# A helical minibinder against a Vibrionaceae YceI-like protein

The starting design is an 84-residue minibinder that lays three helices against the strands of its target, a lipid/polyisoprenoid-binding YceI-like domain-containing protein from Vibrionaceae.

Target sequence: MTTHFFRVDYSAGLSGFALFAMSDEKVRGTDVAGLSYRGSYKQSGSTIKANVSMSIPAGTQLVTGTCPEHQSFDFPINFDTERPIQTQLSLPIGQISVAITPLP

Starting binder: MKDKKKFIDLAVKFIEIAVENSPDKEEEQERIVKELHKEAKKLAKKGLPKEKIFAAVAEAMKEAKGGADEETKERIRKKLEELL

Folding the sequences together gives this model.
């Protein structure tokens, strides 16, 4: 059983990053803004296809302002255990550029 | 220096739980994340940017790729003490 760790750098007016751990088909993570992430993944070779649930607590400072209520968003995202990925996420606040780096 | 110890203890626990794949730890993980961010805010008020704090956690996480036994947790702690 091998755990995979990733750093996800994102930019949408303000920059930040998240840390992800993937083990036993489960995704867990948090970021500098205080968001939490969980979900599931399937791996094929070095490719990881994940479905991630992002949880945003009330009072969180987002690029769009202070989040007034707890919110949750689900999104598919791919990781690779051997190489960085640059991609875009479509969230209700718009397109977010993300750079995904596996932690060796 | 005492104020960093609590953050480091929580970060070690966060990493340990993230490597353990027990489904009954999801609530504990959420509590640890909440406390981790509470302590990170205290460090940020003292001038240690959150980006630097969590970058140190990212470096320390690499120690746990093969698991988080007691020797590995001590290496994680020492790495965090070095970086913070």

Binder helix 3 sets F54, V57, A58 and M61 against a nonpolar patch formed by target F5, F17, L19 and V32. On helix 2, H37 hydrogen-bonds to target T30, while E26 and E30 form salt bridges with target R38. Helix 1 adds F14 and V19, against target T30 and F5 respectively.

All structures and binding effects described here are computed predictions, not laboratory measurements. Each round modifies the parent sequence, meaning the best design so far.

## Round 1: N21I

With N21I, in the loop after helix 1, the binder is predicted to bind more weakly. Asparagine only grazes target S23 and R28, whereas isoleucine rests against target M1 and D24. Hydrogen bonds also appear elsewhere, so the contacts do not explain the decline.

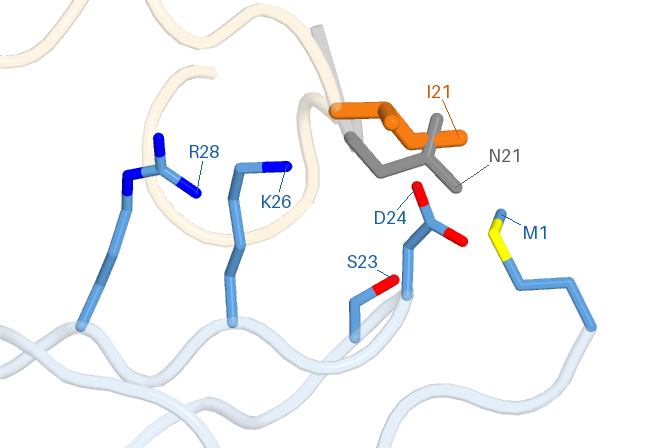
N21I near target M1, S23, D24 and R28, with the old side chain gray, the new one orange and target residues blue. These views use one predicted model apiece and draw its polar contacts as dashes; the discussion ignores those that don't recur across predictions.

## Round 2: V57E and A64E

The helix 3 replacements V57E and A64E give a design predicted to bind far more weakly. In the parent, V57 touches target L19 and A64 touches target F5. The variant cannot be placed reliably, but pressing carboxylates against these nonpolar groups is plausibly costly.

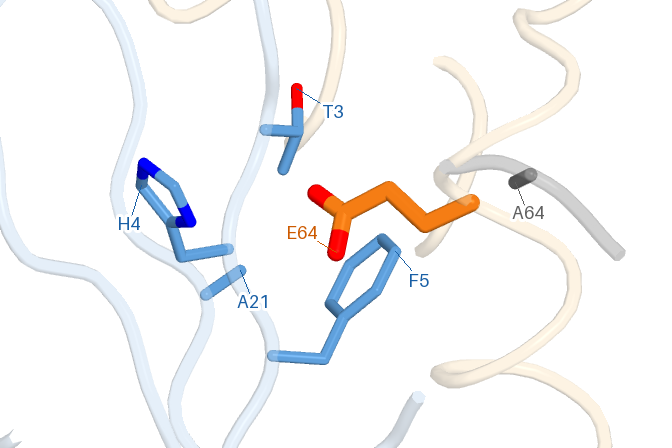
A64E, overlaid on the parent's pose, near target T3, H4, F5 and A21.

## Round 3: N21E and K65Y

Carrying N21E and K65Y, both in loops, the binder is predicted to bind much more weakly. The parent's N21 makes little contact, but K65 lies against target F5 and P104 and hydrogen-bonds to the target L103 backbone. The variant's placement is uncertain, and neither replacement can be singled out.

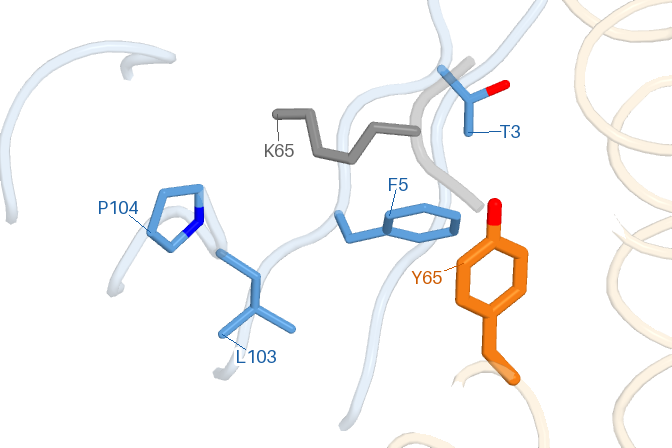
K65Y, overlaid on the parent's pose, near target F5, L103 and P104.

## Round 4: A18L and Q29F

With A18L in helix 1 and Q29F in helix 2, the design is predicted to bind more tightly and becomes the parent sequence. Both old side chains scarcely reach the target. Now L18 meets target F5, A21 and R28, and F29 lies over target R28 and G29. Larger nonpolar groups probably fill spare room, though their separate contributions are unknown.

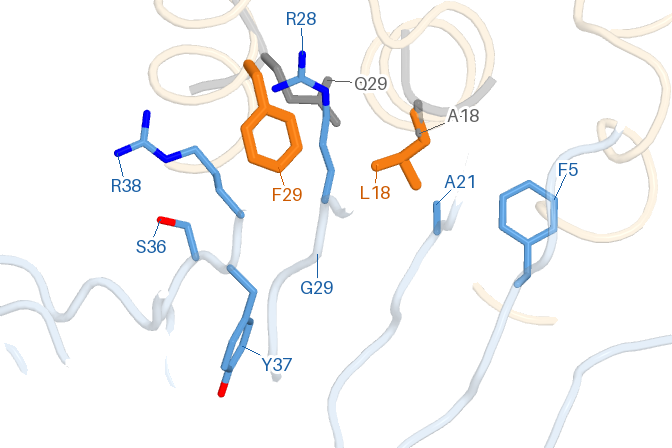
A18L and Q29F near target F5, A21, R28 and G29.

## Round 5: L18F and F29Y

L18F and F29Y, at the same two sites, yield a variant predicted to bind far more weakly. The ring at position 18 gains target L19, F20 and G29 but leaves F5, while tyrosine keeps target R28 and loses G29. Binder N21 also loses packing against target S23 and K26. The extra bulk may exceed the available space.

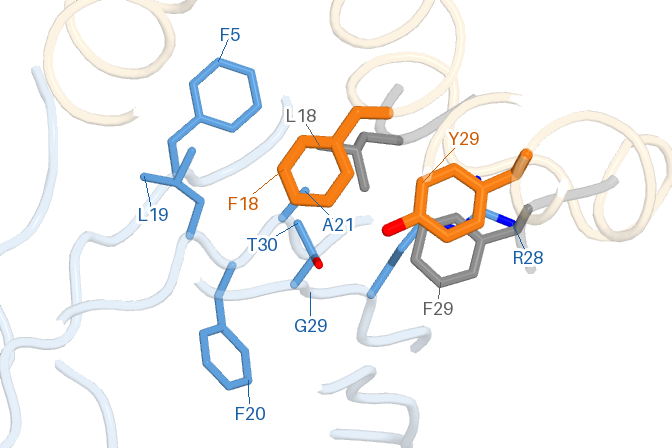
L18F and F29Y near target F5, L19, F20, R28 and G29.

## Round 6: E26F

The helix 2 variant E26F is predicted to bind much more weakly. Glutamate forms salt bridges with target R28 and R38. Phenylalanine touches R38 without offsetting its charge, and binder E30 loses its salt bridge too, suggesting that this basic patch favors an acid.

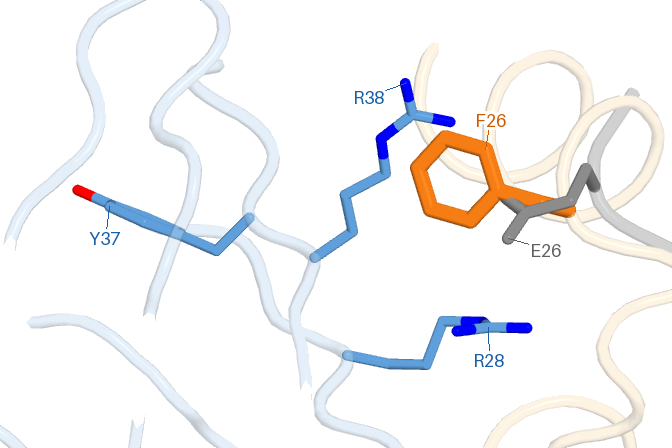
E26F beside target R28, Y37 and R38.

## Round 7: E26R

When E26R reverses the charge at that position, the binder is predicted to bind far more weakly. Glutamate's salt bridges give way to a positive group close to target R38. Repulsion probably contributes, along with the lost charge pairing shared with E26F.

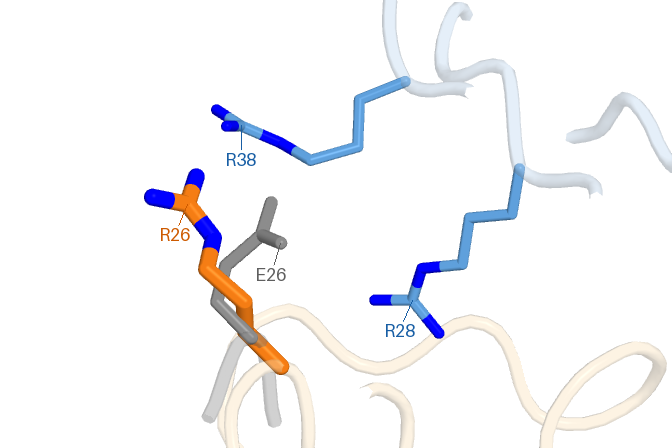
E26R beside target R28 and R38.

## Round 8: K65F

K65F, in the loop after helix 3, produces a design predicted to bind much more weakly. Lysine lies along target F5 and P104 and hydrogen-bonds to the backbone of target L103 and P104. Phenylalanine cannot donate those bonds and only skims P104. The salt bridges to target R38 also vanish, so the cost may extend beyond this loop.

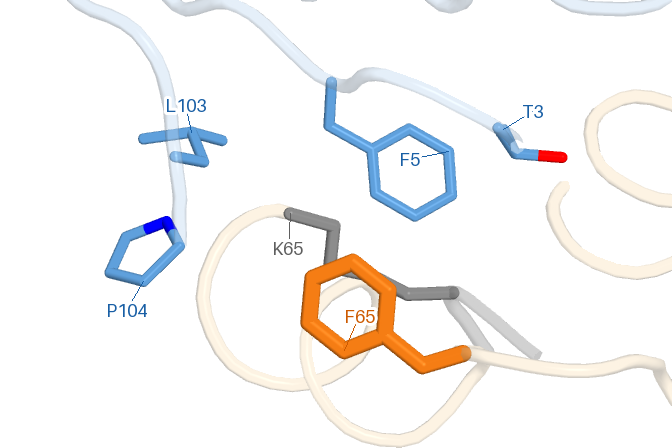
K65F near target F5, L103 and P104.

## Round 9: E51S and M61L

With E51S and M61L in helix 3, the binder is predicted to bind far more weakly. Serine hardly reaches target F17, where glutamate rests. Methionine spans target F5 and L19, but the shorter, branched leucine keeps only F5. Binder L18 also loses target F5. Reduced reach at either replaced site could be responsible.

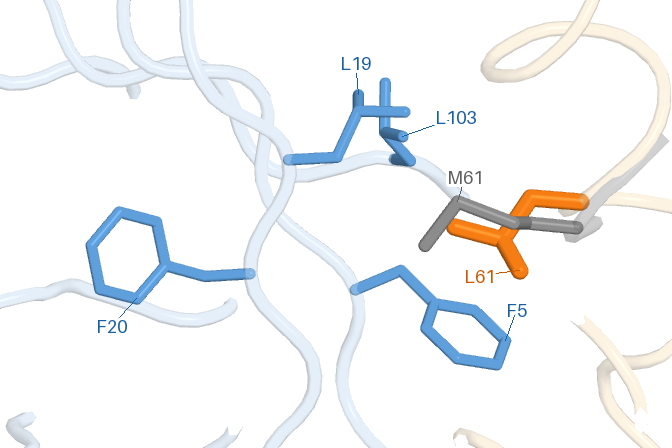
M61L near target F5, L19, F20 and L103.

## Round 10: K50Y and K65L

A design combining K50Y in helix 3 with K65L in the following loop is predicted to bind much more weakly. Tyrosine makes fuller contact with target V32, which binder F54 loses. Leucine retains target F5 but gives up the bonds to target L103 and P104. As with K65F, losing those bonds is a plausible cause.

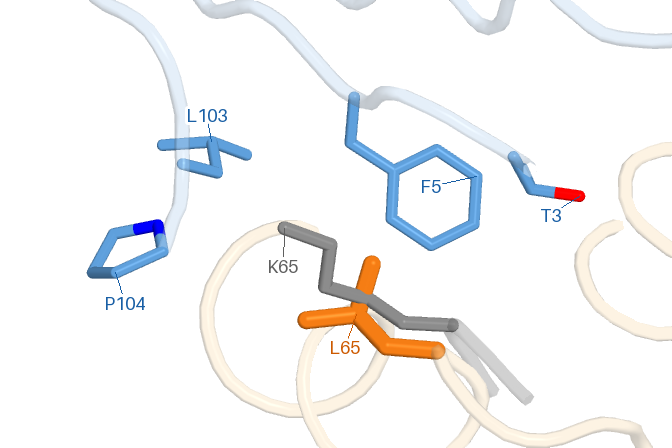
K65L near target F5, L103 and P104.

## Round 11: N21G and H37N

After N21G in the loop and H37N in helix 2, the binder is predicted to bind far more weakly. In this parent, N21 hydrogen-bonds to target R28 and the backbone of target S23 and K26, while glycine makes only glancing contact. N37 keeps histidine's bond to target T30 but loses target D31 and V32. Either loss could matter.

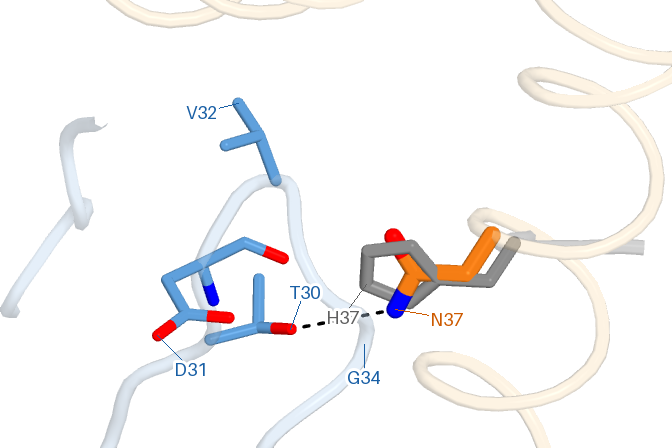
H37N beside target T30, D31, V32 and G34.

## Round 12: N21L

The loop variant N21L is predicted to bind more tightly and becomes the parent sequence. Leucine stays against target S23, K26 and R28 without asparagine's hydrogen bonds, so those bonds appear dispensable. Nonpolar character alone is an unlikely explanation, given how isoleucine fares in the starting design, where it meets different target residues.

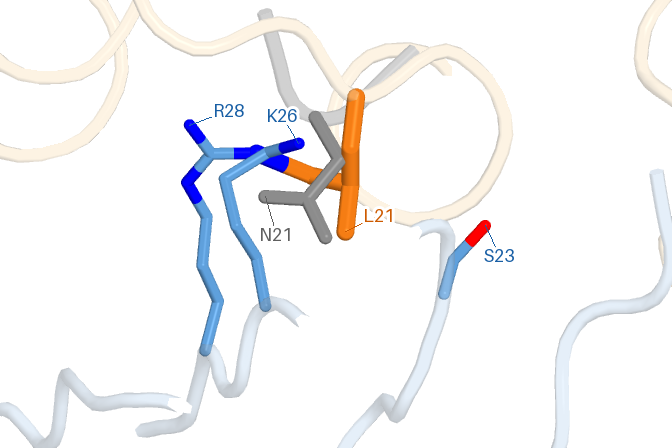
N21L beside target S23, K26 and R28.

## Round 13: E30A and A55Q

E30A in helix 2 and A55Q in helix 3 give a binder predicted to bind much more weakly. A30 forfeits glutamate's hydrogen bond to target S36 and its salt bridge with target R38. Q55 turns a faint contact with target R7 into a hydrogen bond, which apparently does not compensate.

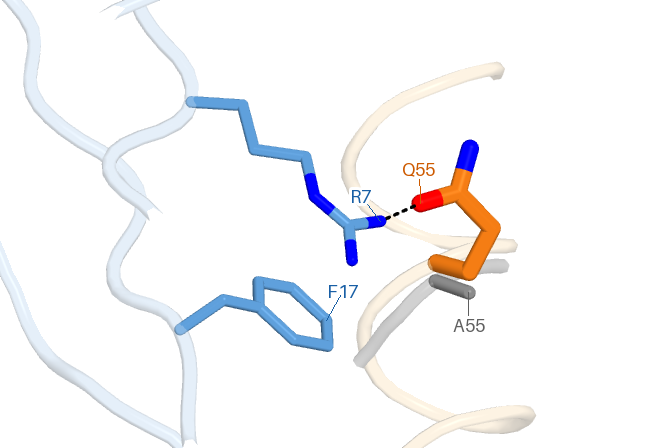
A55Q near target R7 and F17.

## Round 14: F14I and F29L

With F14I in helix 1 and F29L in helix 2, the design is predicted to bind far more weakly. Position 14 nearly loses target T30, while position 29 leaves target R28, G29 and R38 for T30. The binder shifts, and its L18 comes off target F5 and A21. One or both aromatic rings may help hold the helices in place.

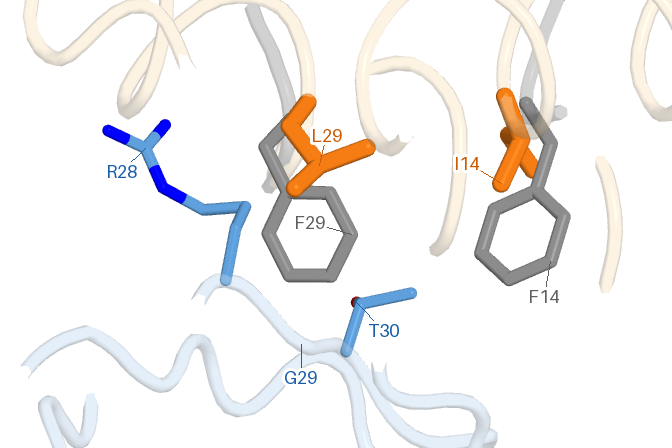
F14I and F29L near target R28, G29 and T30, with the old binder overlaid on the new pose.

## Round 15: L21N and S22G

The loop replacements L21N and S22G yield a design predicted to bind more tightly, which becomes the parent sequence. Position 21 moves from target S23, K26 and R28 to target D24. The backbone at position 22 exchanges a hydrogen bond with target R28 for bonds with target D24 and K26. The backbones of binder I17 and E20 gain bonds to target R28 and K26 respectively. Glycine's flexibility may permit this rearrangement, although S22G is not tested alone.

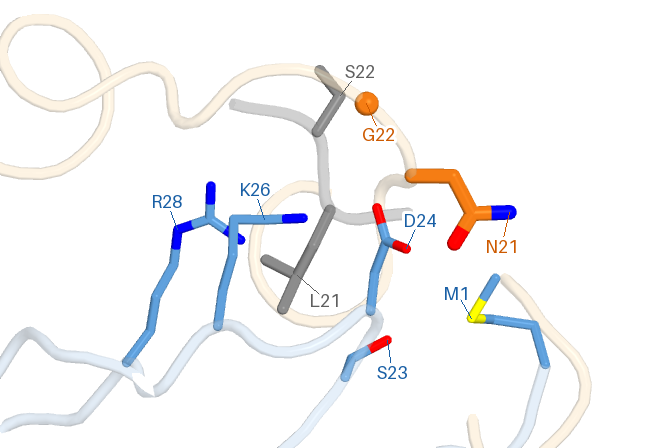
L21N and S22G near target S23, D24, K26 and R28.

## Round 16: N21D

With N21D in the same loop, the binder is predicted to bind about as tightly as before, and the parent sequence stays. Aspartate keeps the contact with target D24 and adds target M1. That gain may be offset by the like charge of D24 and the loss of binder I17's backbone bond to target R28.

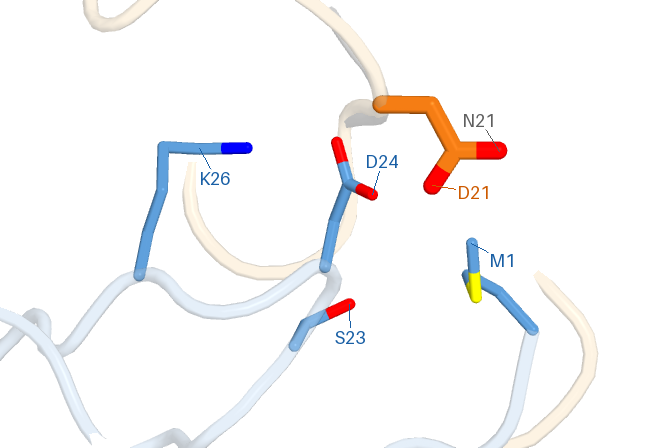
N21D near target M1, S23, D24 and K26.

## Round 17: F29D and M61Y

Pairing F29D in helix 2 with M61Y in helix 3 gives a variant predicted to bind much more weakly. D29 trades the ring's broad contact for a salt bridge with target R28. Y61 keeps target F5 and L19, adds target L103 and bonds to the target F20 backbone. However, the binder shifts and loses loop contacts with target D24 and K26, and the losses may outweigh the gains.

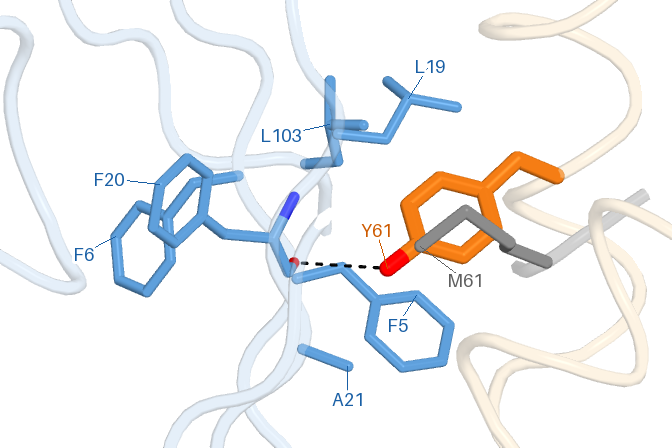
M61Y near target F5, L19, F20 and L103.

## The resulting design: A18L, S22G and Q29F

The best design comes from round 15 and carries A18L, S22G and Q29F, with position 21 back to asparagine. It is predicted to bind far more tightly than the starting design, and its interface is modelled with confidence.

Final binder: MKDKKKFIDLAVKFIEILVENGPDKEEEFERIVKELHKEAKKLAKKGLPKEKIFAAVAEAMKEAKGGADEETKERIRKKLEELL

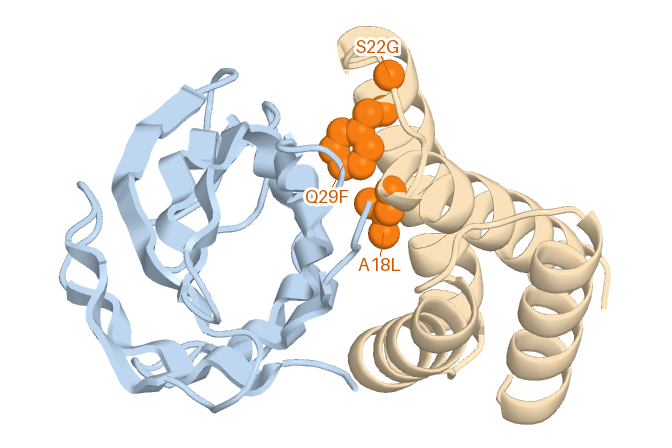
The whole final complex, with the target pale blue, the binder pale orange and side chains that differ from the start as orange spheres.

## What this target wants from a binder

The predictions favor nonpolar side chains at binder positions 54, 57, 58 and 61, covering target F5, F17, L19 and V32. They also favor L18 and F29 around target R28, with F14 and H37 at target T30, although this evidence comes from paired replacements. Acids at binder positions 26 and 30 suit target R38, and lysine at 65 suits the backbone at the end of the target chain. Binder position 21 depends on context, while G22 accompanies a loop that bonds to the target through its backbone.

Single replacements argue most clearly against an aromatic or positive residue at binder position 26 and phenylalanine at 65. Paired ones caution against acids facing the nonpolar patch, shorter side chains at established contacts, and further bulk at 18 and 29. New contacts alone are a poor guide, since several variants gain them and are still predicted to bind more weakly.